The target is a DUF7344 domain-containing protein from Halorussus marinus: MPEYALADERADDVSAAFELLSSARRRGVLYAADRGTETSVEALAERIATWLGDPDASTVALSLRHTHLPKLADAGVVEYDSERGTVELTDGVSDLEPYLASISDSDAGRTSGRRASELNA

The starting binder is a nanobody, numbered sequentially along its chain: EVQLVESGGGLVQPGGSLRLSCAASDYLYKFNIVGWYRQAPGKGREFVAAIIGDGSTEYADSVKGRFTISRDNSKNTVYLQMNSLRAEDTAVYYCAAARWTSRGYGYWGQGTQVTVSS

Folding the sequences together gives this model.
């Protein structure tokens, strides 16, 4: 590739990362899913709905199937098997980690759970 | 699955210091809370300290002013700096973590022994 094309692609990659991470539901997928282990869309939706205080996990699941998982899959960050309804993070998440580490500070205020001292195994 | 490994325990004199480390096998961004519990012989497990995703911290009253929790996201590691150690701090110290999307601590280390004795 020409040198200037590589520089342009890097600027576009930063913009693409911020666009991917602009949705709390897409961030929720990245918080709840794993590499090397499949997770169902239904389990993700319940976890995300609980995190965001949304009483309707089925509406979250619909948005994951039709909007968020396809977008994450197109970006190479997840493998989404729409027939089986399963999701797995890919190694592509490593490109997003620095952004996720920074954004998670802002997401901490969304947790309405108990104090850390009140959580027990 | 994510594993937590504690290190840094040992034998120390009263008034001494130790730093415990908790290394995670995956990125810390996944955890809303990473914290420390301890268990002395014959007692239940008790909360020591935690760091939340926004960097804010919580401490048990018995350790406030003496212990400091911190994290280094680039090393996937959380630290517990323990100063002014006392005999009653003797315990096995466990690292524990909770995901953003869970209600409790789903991940626990195997523990590291801290012994404060002259």

All structures and binding outcomes here are computed, and none is measured.

## Variant 1: I33 and S56

Problem: Binder I33 in CDR1 rests against target A116 and L119, while S56 in CDR2 has no steady partner. What do I33->Y and S56->H do?

Solution: The pair is predicted to be advantageous and becomes the baseline. Y33 keeps both contacts and adds hydrogen bonds to target S112 and the R114 backbone, while H56 only grazes target D105. Tyrosine's longer, polar reach may help, though neither swap is tested alone.

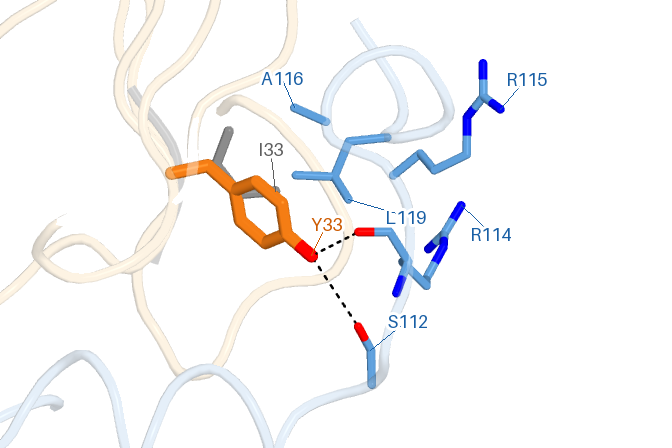
I33->Y near target S112, R114, A116 and L119, with the old side chain gray, the new one orange and target residues blue. Each close-up shows one of several predicted models, with close polar atoms joined by dashes; only those that persist from model to model count as bonds in the text.

## Variant 2: Y27

Problem: Binder Y27 in CDR1 lies against helical target residues V93, S94 and E97. How does Y27->I fare?

Solution: It is predicted to be severely damaging, leaving no reliable binding pose. A short, branched side chain probably cannot replace the ring's broad face.

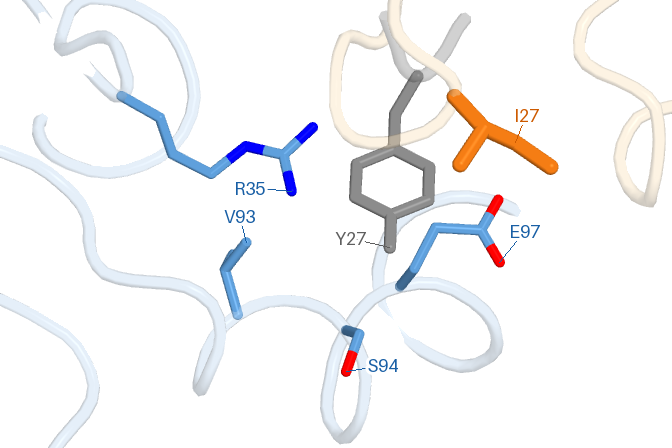
Y27->I overlaid on the baseline pose, near target V93, S94 and E97.

## Variant 3: E58

Problem: Binder E58 in CDR2 forms a salt bridge with target R115 and hydrogen bonds with A116 and S117. What follows from E58->Q?

Solution: The swap is predicted to be damaging. Q58 still touches R115 and bonds to the A116 backbone, but loses the salt bridge and the S117 bonds. Glutamine has nearly the same shape, so the charge likely matters.

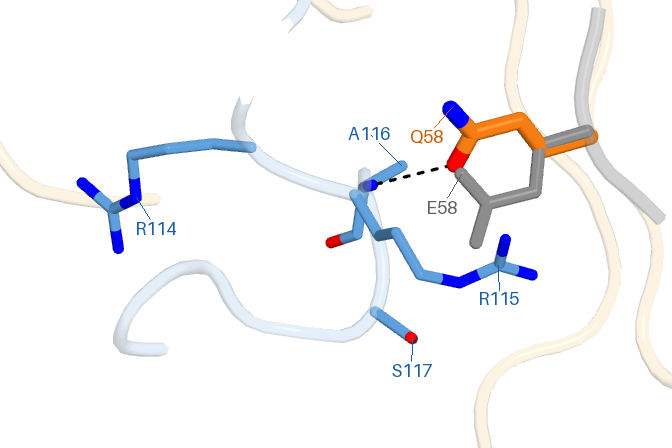
E58->Q near target R115, A116 and S117.

## Variant 4: Y29 and G104

Problem: Binder Y29 in CDR1 contacts target L30, Y31, E97 and L100, and G104 in CDR3 brushes L119 and N120. What about Y29->E with G104->P?

Solution: Together they are predicted to be highly damaging, and no dependable pose emerges. Glutamate may suit neither the hydrophobic patch nor target E97, and proline could distort CDR3.

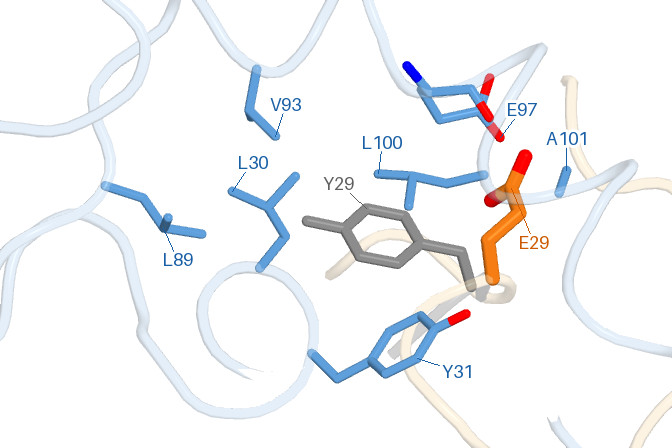
Y29->E overlaid on the baseline pose, near target L30, Y31, E97 and L100.

## Variant 5: D54

Problem: Binder D54 in CDR2 sits against target D105. What is the effect of D54->G?

Solution: It is predicted to be tolerated, with essentially no change, so the baseline stays. G54 lightly touches target A101, S104 and D105. The aspartate, facing another acid, apparently contributes little.

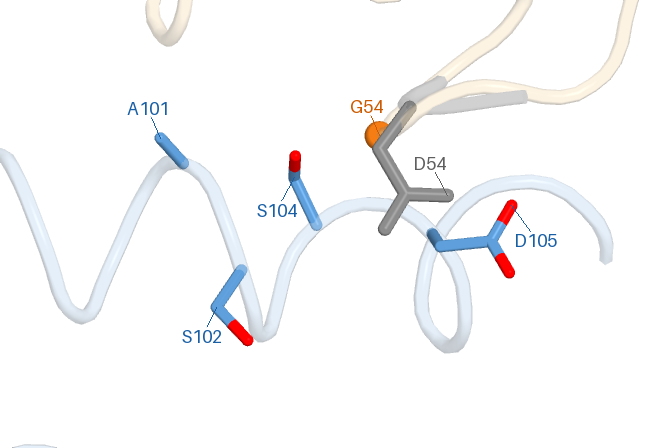
D54->G near target A101, S104 and D105.

## Variant 6: Y27, R99 and W100

Problem: In CDR3, binder R99 bonds to the target backbone at Y31 and A32 and pairs with D34, while W100 contacts Y31, W51, S104, D107 and A108. Y27 covers target V93, S94 and E97. How do Y27->E, R99->F and W100->Y fare?

Solution: The trio is predicted to be severely damaging, with no trustworthy pose. Three well-connected residues change at once, so the cause cannot be singled out.

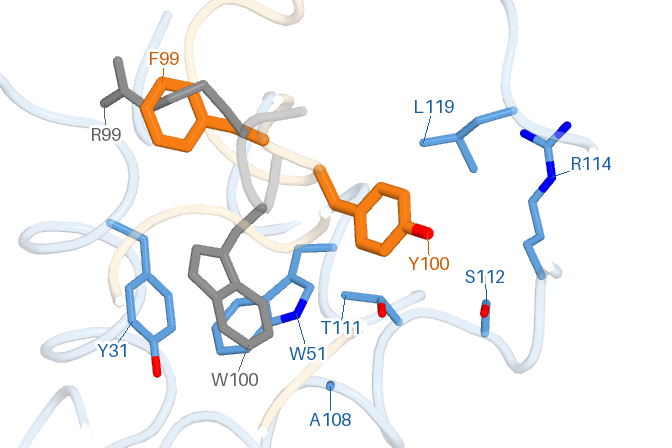
W100->Y and R99->F overlaid on the baseline pose, near target Y31, W51 and A108.

## Variant 7: V34, D54 and T101

Problem: Binder V34 in CDR1 has no steady target contact, D54 meets target D105, and T101 in CDR3 meets R47. What do V34->I, D54->G and T101->G do?

Solution: The set is predicted to be advantageous, and all three join the baseline. I34 remains off the interface, G54 makes a backbone hydrogen bond to D105, and G101 skims target R47, T50 and W51. Binder W100 gains a backbone bond to R47, perhaps because glycine lets the loop settle. Since D54->G alone is neutral, the gain probably involves at least one other swap.

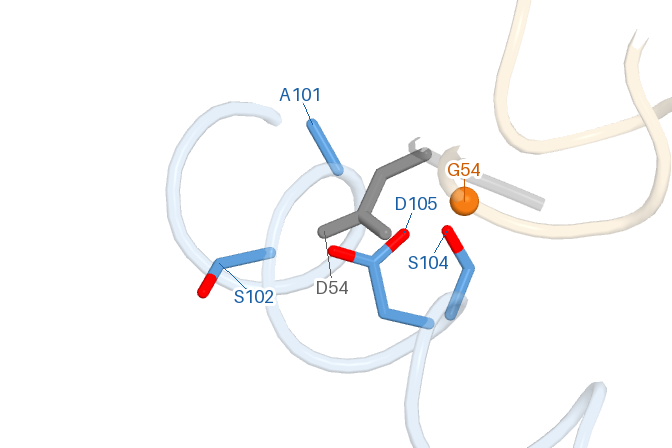
D54->G near target A101, S104 and D105.

## Variant 8: Y27, N32 and Y105

Problem: Binder Y27 lies on target S94 and E97, and N32 in CDR1 grazes A108 and T111. Y105 in CDR3 contacts target A116, L119 and N120. What comes of Y27->R, N32->D and Y105->N?

Solution: This variant is predicted to be strongly damaging. R27 gains a salt bridge with E97, but N105 loses all steady contact and D32 only brushes A108. One new charge pair seemingly cannot repay two lost rings.

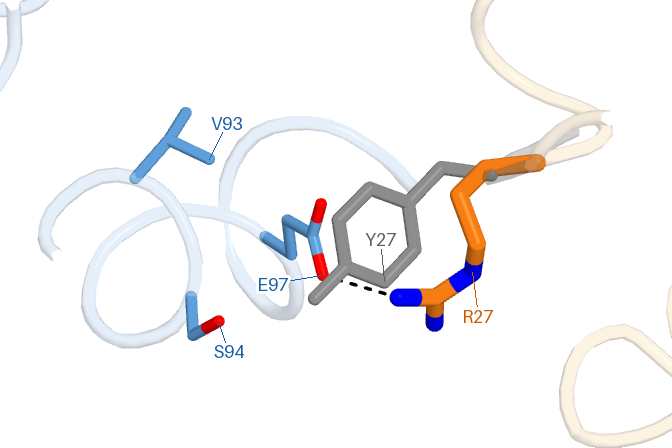
Y27->R near target V93, S94 and E97.

## Variant 9: Y29 and Y105

Problem: Binder Y29 rests on target Y31, E97 and L100, while Y105 rests on L119 and bonds to A116 and N120. How do Y29->R and Y105->R perform?

Solution: They are predicted to be severely damaging, giving no reliable pose. Both tyrosines meet leucines, which flexible, charged arginines probably cover poorly.

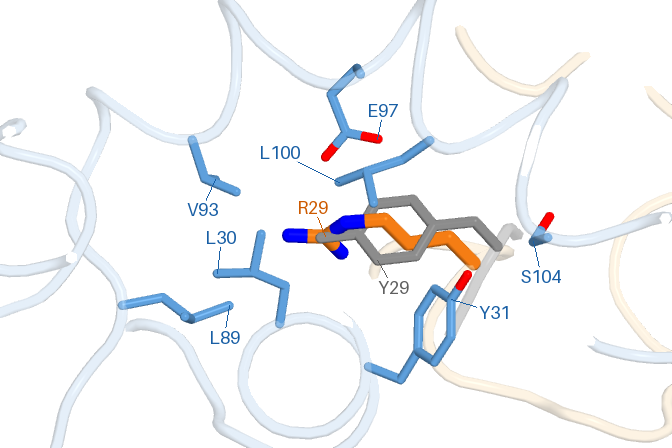
Y29->R near target Y31, E97 and L100.

## Variant 10: Y27 and Y29

Problem: Binder Y27 and Y29 both touch target E97, with Y27 also on S94 and Y29 on Y31 and L100. What happens with Y27->R and Y29->F?

Solution: The pair is predicted to be highly damaging, and the pose becomes uncertain. Losing the Y27 ring could suffice, so the value of the Y29 hydroxyl remains unclear.

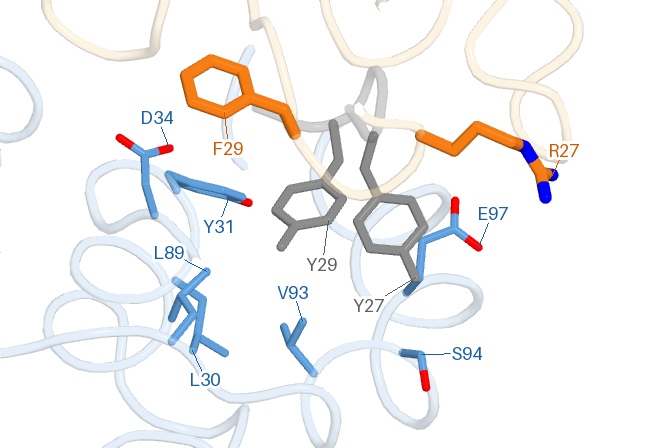
Y29->F and Y27->R overlaid on the baseline pose, near target Y31, S94 and E97.

## Variant 11: E58, R99 and R103

Problem: Binder E58 pairs with target R115, and R99 pairs with D34 but sits near the like-charged R47. R103 in CDR3 skims target T50, R114, L119 and N120. What about E58->P, R99->D and R103->D?

Solution: The combination is predicted to be damaging. D99 forms a salt bridge with R47 but gives up D34 and the backbone bonds. P58 has no steady contact, and D103 only grazes L119. The losses likely outweigh the new pairing.

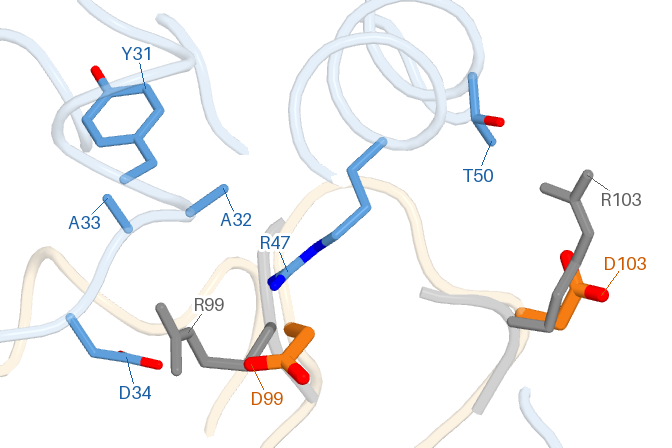
R99->D and R103->D near target Y31, A32, D34 and R47.

## Variant 12: N32

Problem: Binder N32 makes only glancing contact with target A108 and T111. What does N32->A do?

Solution: It is predicted to be advantageous and is carried into the baseline. Binder A32 has no steady target contact, so the contacts do not explain the gain.

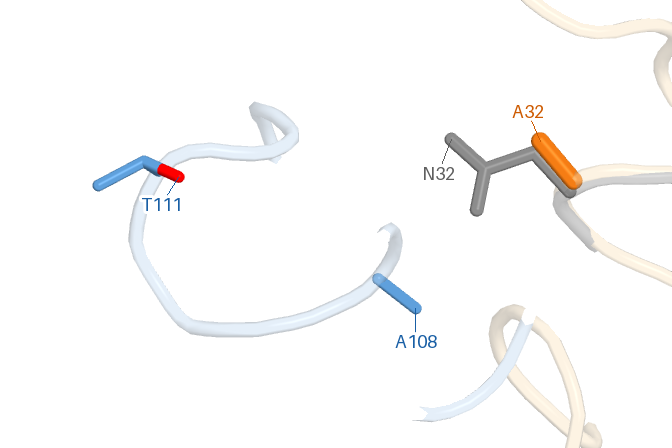
N32->A near target A108 and T111.

## Variant 13: G54

Problem: Binder G54 now shares a backbone hydrogen bond with target S104. How does G54->F fare?

Solution: The swap is predicted to be severely damaging, with no dependable pose. Aspartate and glycine both fit here, so a large ring probably crowds the target helix.

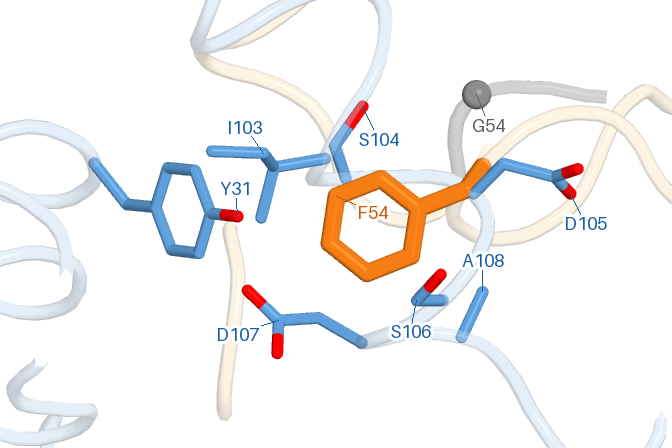
G54->F overlaid on the baseline pose, near target S104, D105 and A108.

## Variant 14: A98

Problem: Binder A98 in CDR3 just reaches target L119. What follows from A98->Y?

Solution: This is predicted to be highly damaging, and no convincing pose remains. Tyrosine may clash with the target or displace neighboring binder residues.

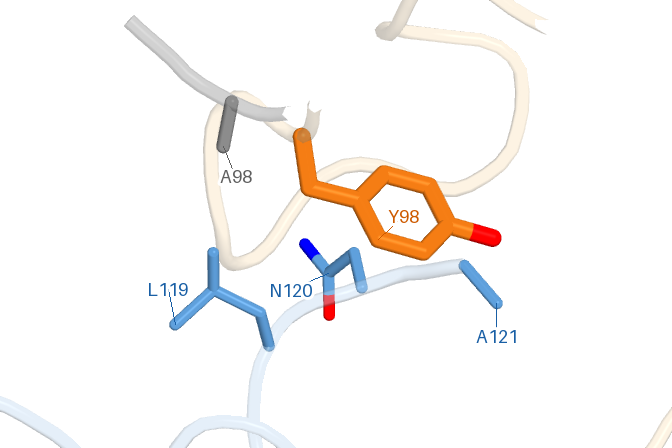
A98->Y overlaid on the baseline pose, near target L119, N120 and A121.

## Variant 15: G55 and G101

Problem: Binder G55 in CDR2 bonds through its backbone to target D105, and G101 skims R47, T50 and W51. What do G55->Q and G101->L do?

Solution: They are predicted to be strongly damaging, despite added contact. Q55 keeps the bond and leans on D105, and L101 presses against R47 and W51. However, binder W100 loses its bond to R47. Either loop may need glycine's flexibility.

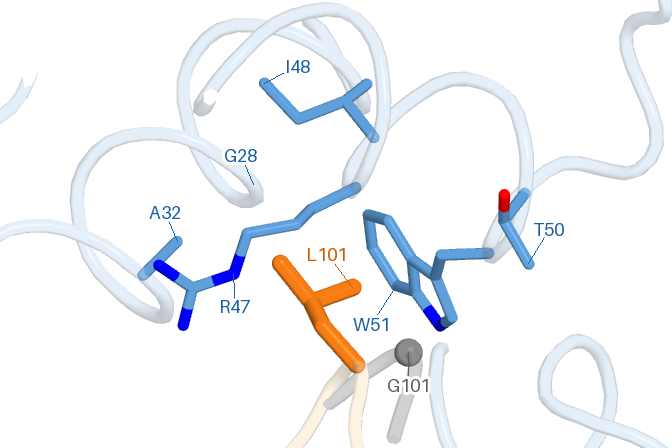
G101->L near target R47, T50 and W51.

## Variant 16: E58

Problem: Binder E58 engages target R115, A116 and S117. What does E58->P do alone?

Solution: It is predicted to be severely damaging. P58 holds none of those contacts, and binder Y33 loses target R114 and A116, suggesting that E58 steadies this whole stretch. Why the same swap costs less in variant 11 is unclear.

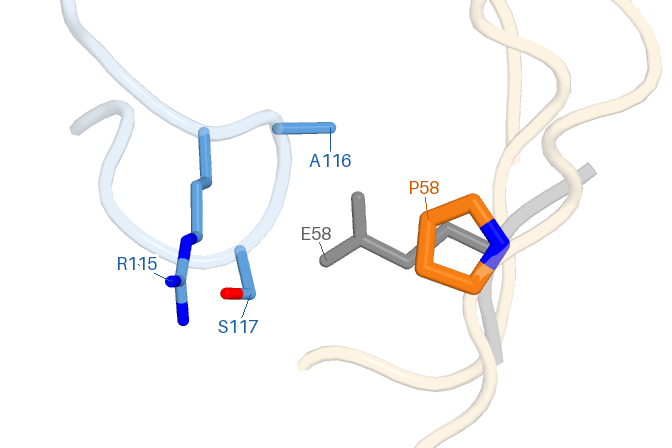
E58->P near target R115, A116 and S117.

## Variant 17: Y29, E58 and G101

Problem: Binder Y29 contacts target L30, Y31, E97 and L100, E58 pairs with R115, and G101 brushes R47, T50 and W51. How do Y29->H, E58->D and G101->Y perform?

Solution: The set is predicted to be damaging. H29 loses Y31 and E97, and D58 keeps only A116, probably being too short for the salt bridge. Y101 lies against target A32, R47, T50 and W51, but binder W100 again loses its R47 bond. Any of these could contribute.

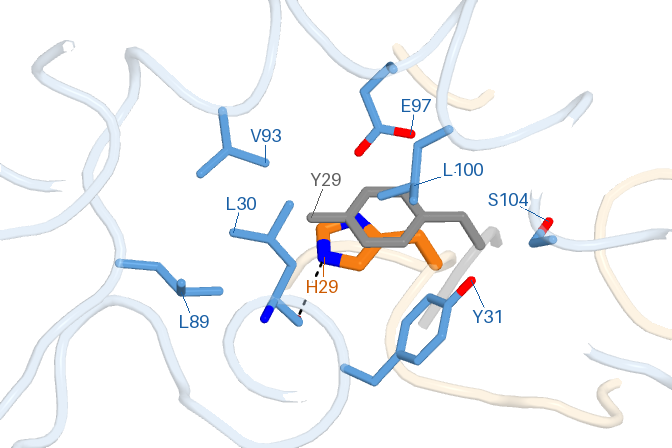
Y29->H near target L30, Y31, E97 and L100.

## Variant 18: R99 and G104

Problem: Binder R99 engages target Y31, A32 and D34 while sitting near R47, and G104 grazes L119 and N120. What comes of R99->D with G104->S?

Solution: The pair is predicted to be highly damaging. D99 trades those partners for a salt bridge with R47, while S104 keeps the same faint contacts. Binder K30 also loses its bridge to D34. Reversing the charge probably unsettles this network, though serine may contribute too.

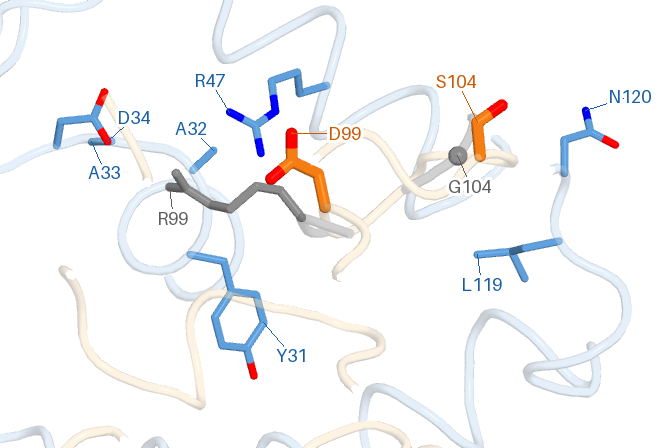
R99->D and G104->S near target D34, R47, L119 and N120.

## What this target wants

The best design is variant 12, which carries I33->Y, S56->H, V34->I, D54->G, T101->G and N32->A. It is predicted to bind far better than the start, with a confidently modelled interface.

Its sequence is: EVQLVESGGGLVQPGGSLRLSCAASDYLYKFAYIGWYRQAPGKGREFVAAIIGGGHTEYADSVKGRFTISRDNSKNTVYLQMNSLRAEDTAVYYCAAARWGSRGYGYWGQGTQVTVSS

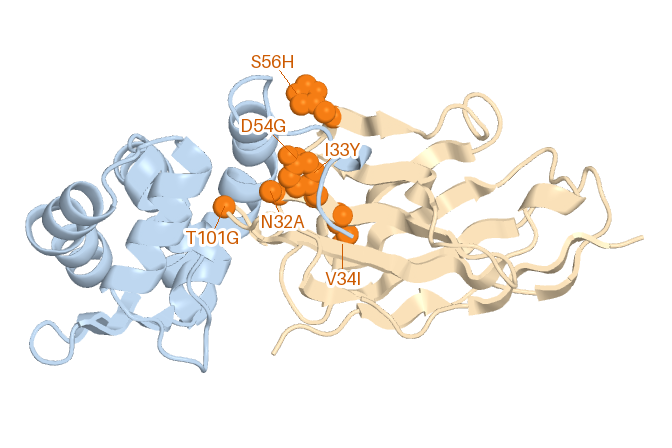
The final complex, with the target pale blue, the binder pale orange and changed side chains as orange spheres.

The predictions favor aromatic binder residues at the main contacts: Y27 and Y29 around target E97, W100 against Y31 and W51, and Y33 and Y105 on A116 and L119. Of these, only Y27 is tested alone.

They also favor charges with the right sign and reach. Binder E58 pairs with target R115, a role that neither glutamine nor aspartate fills, while K30 and R99 pair with target D34.

Small side chains are favored at binder positions 32, 54 and 98 and, less certainly, at 55, 101 and 104. The predictions argue against adding bulk there, putting proline at 58, or giving up an established ring or hydrogen-bond network for one new salt bridge.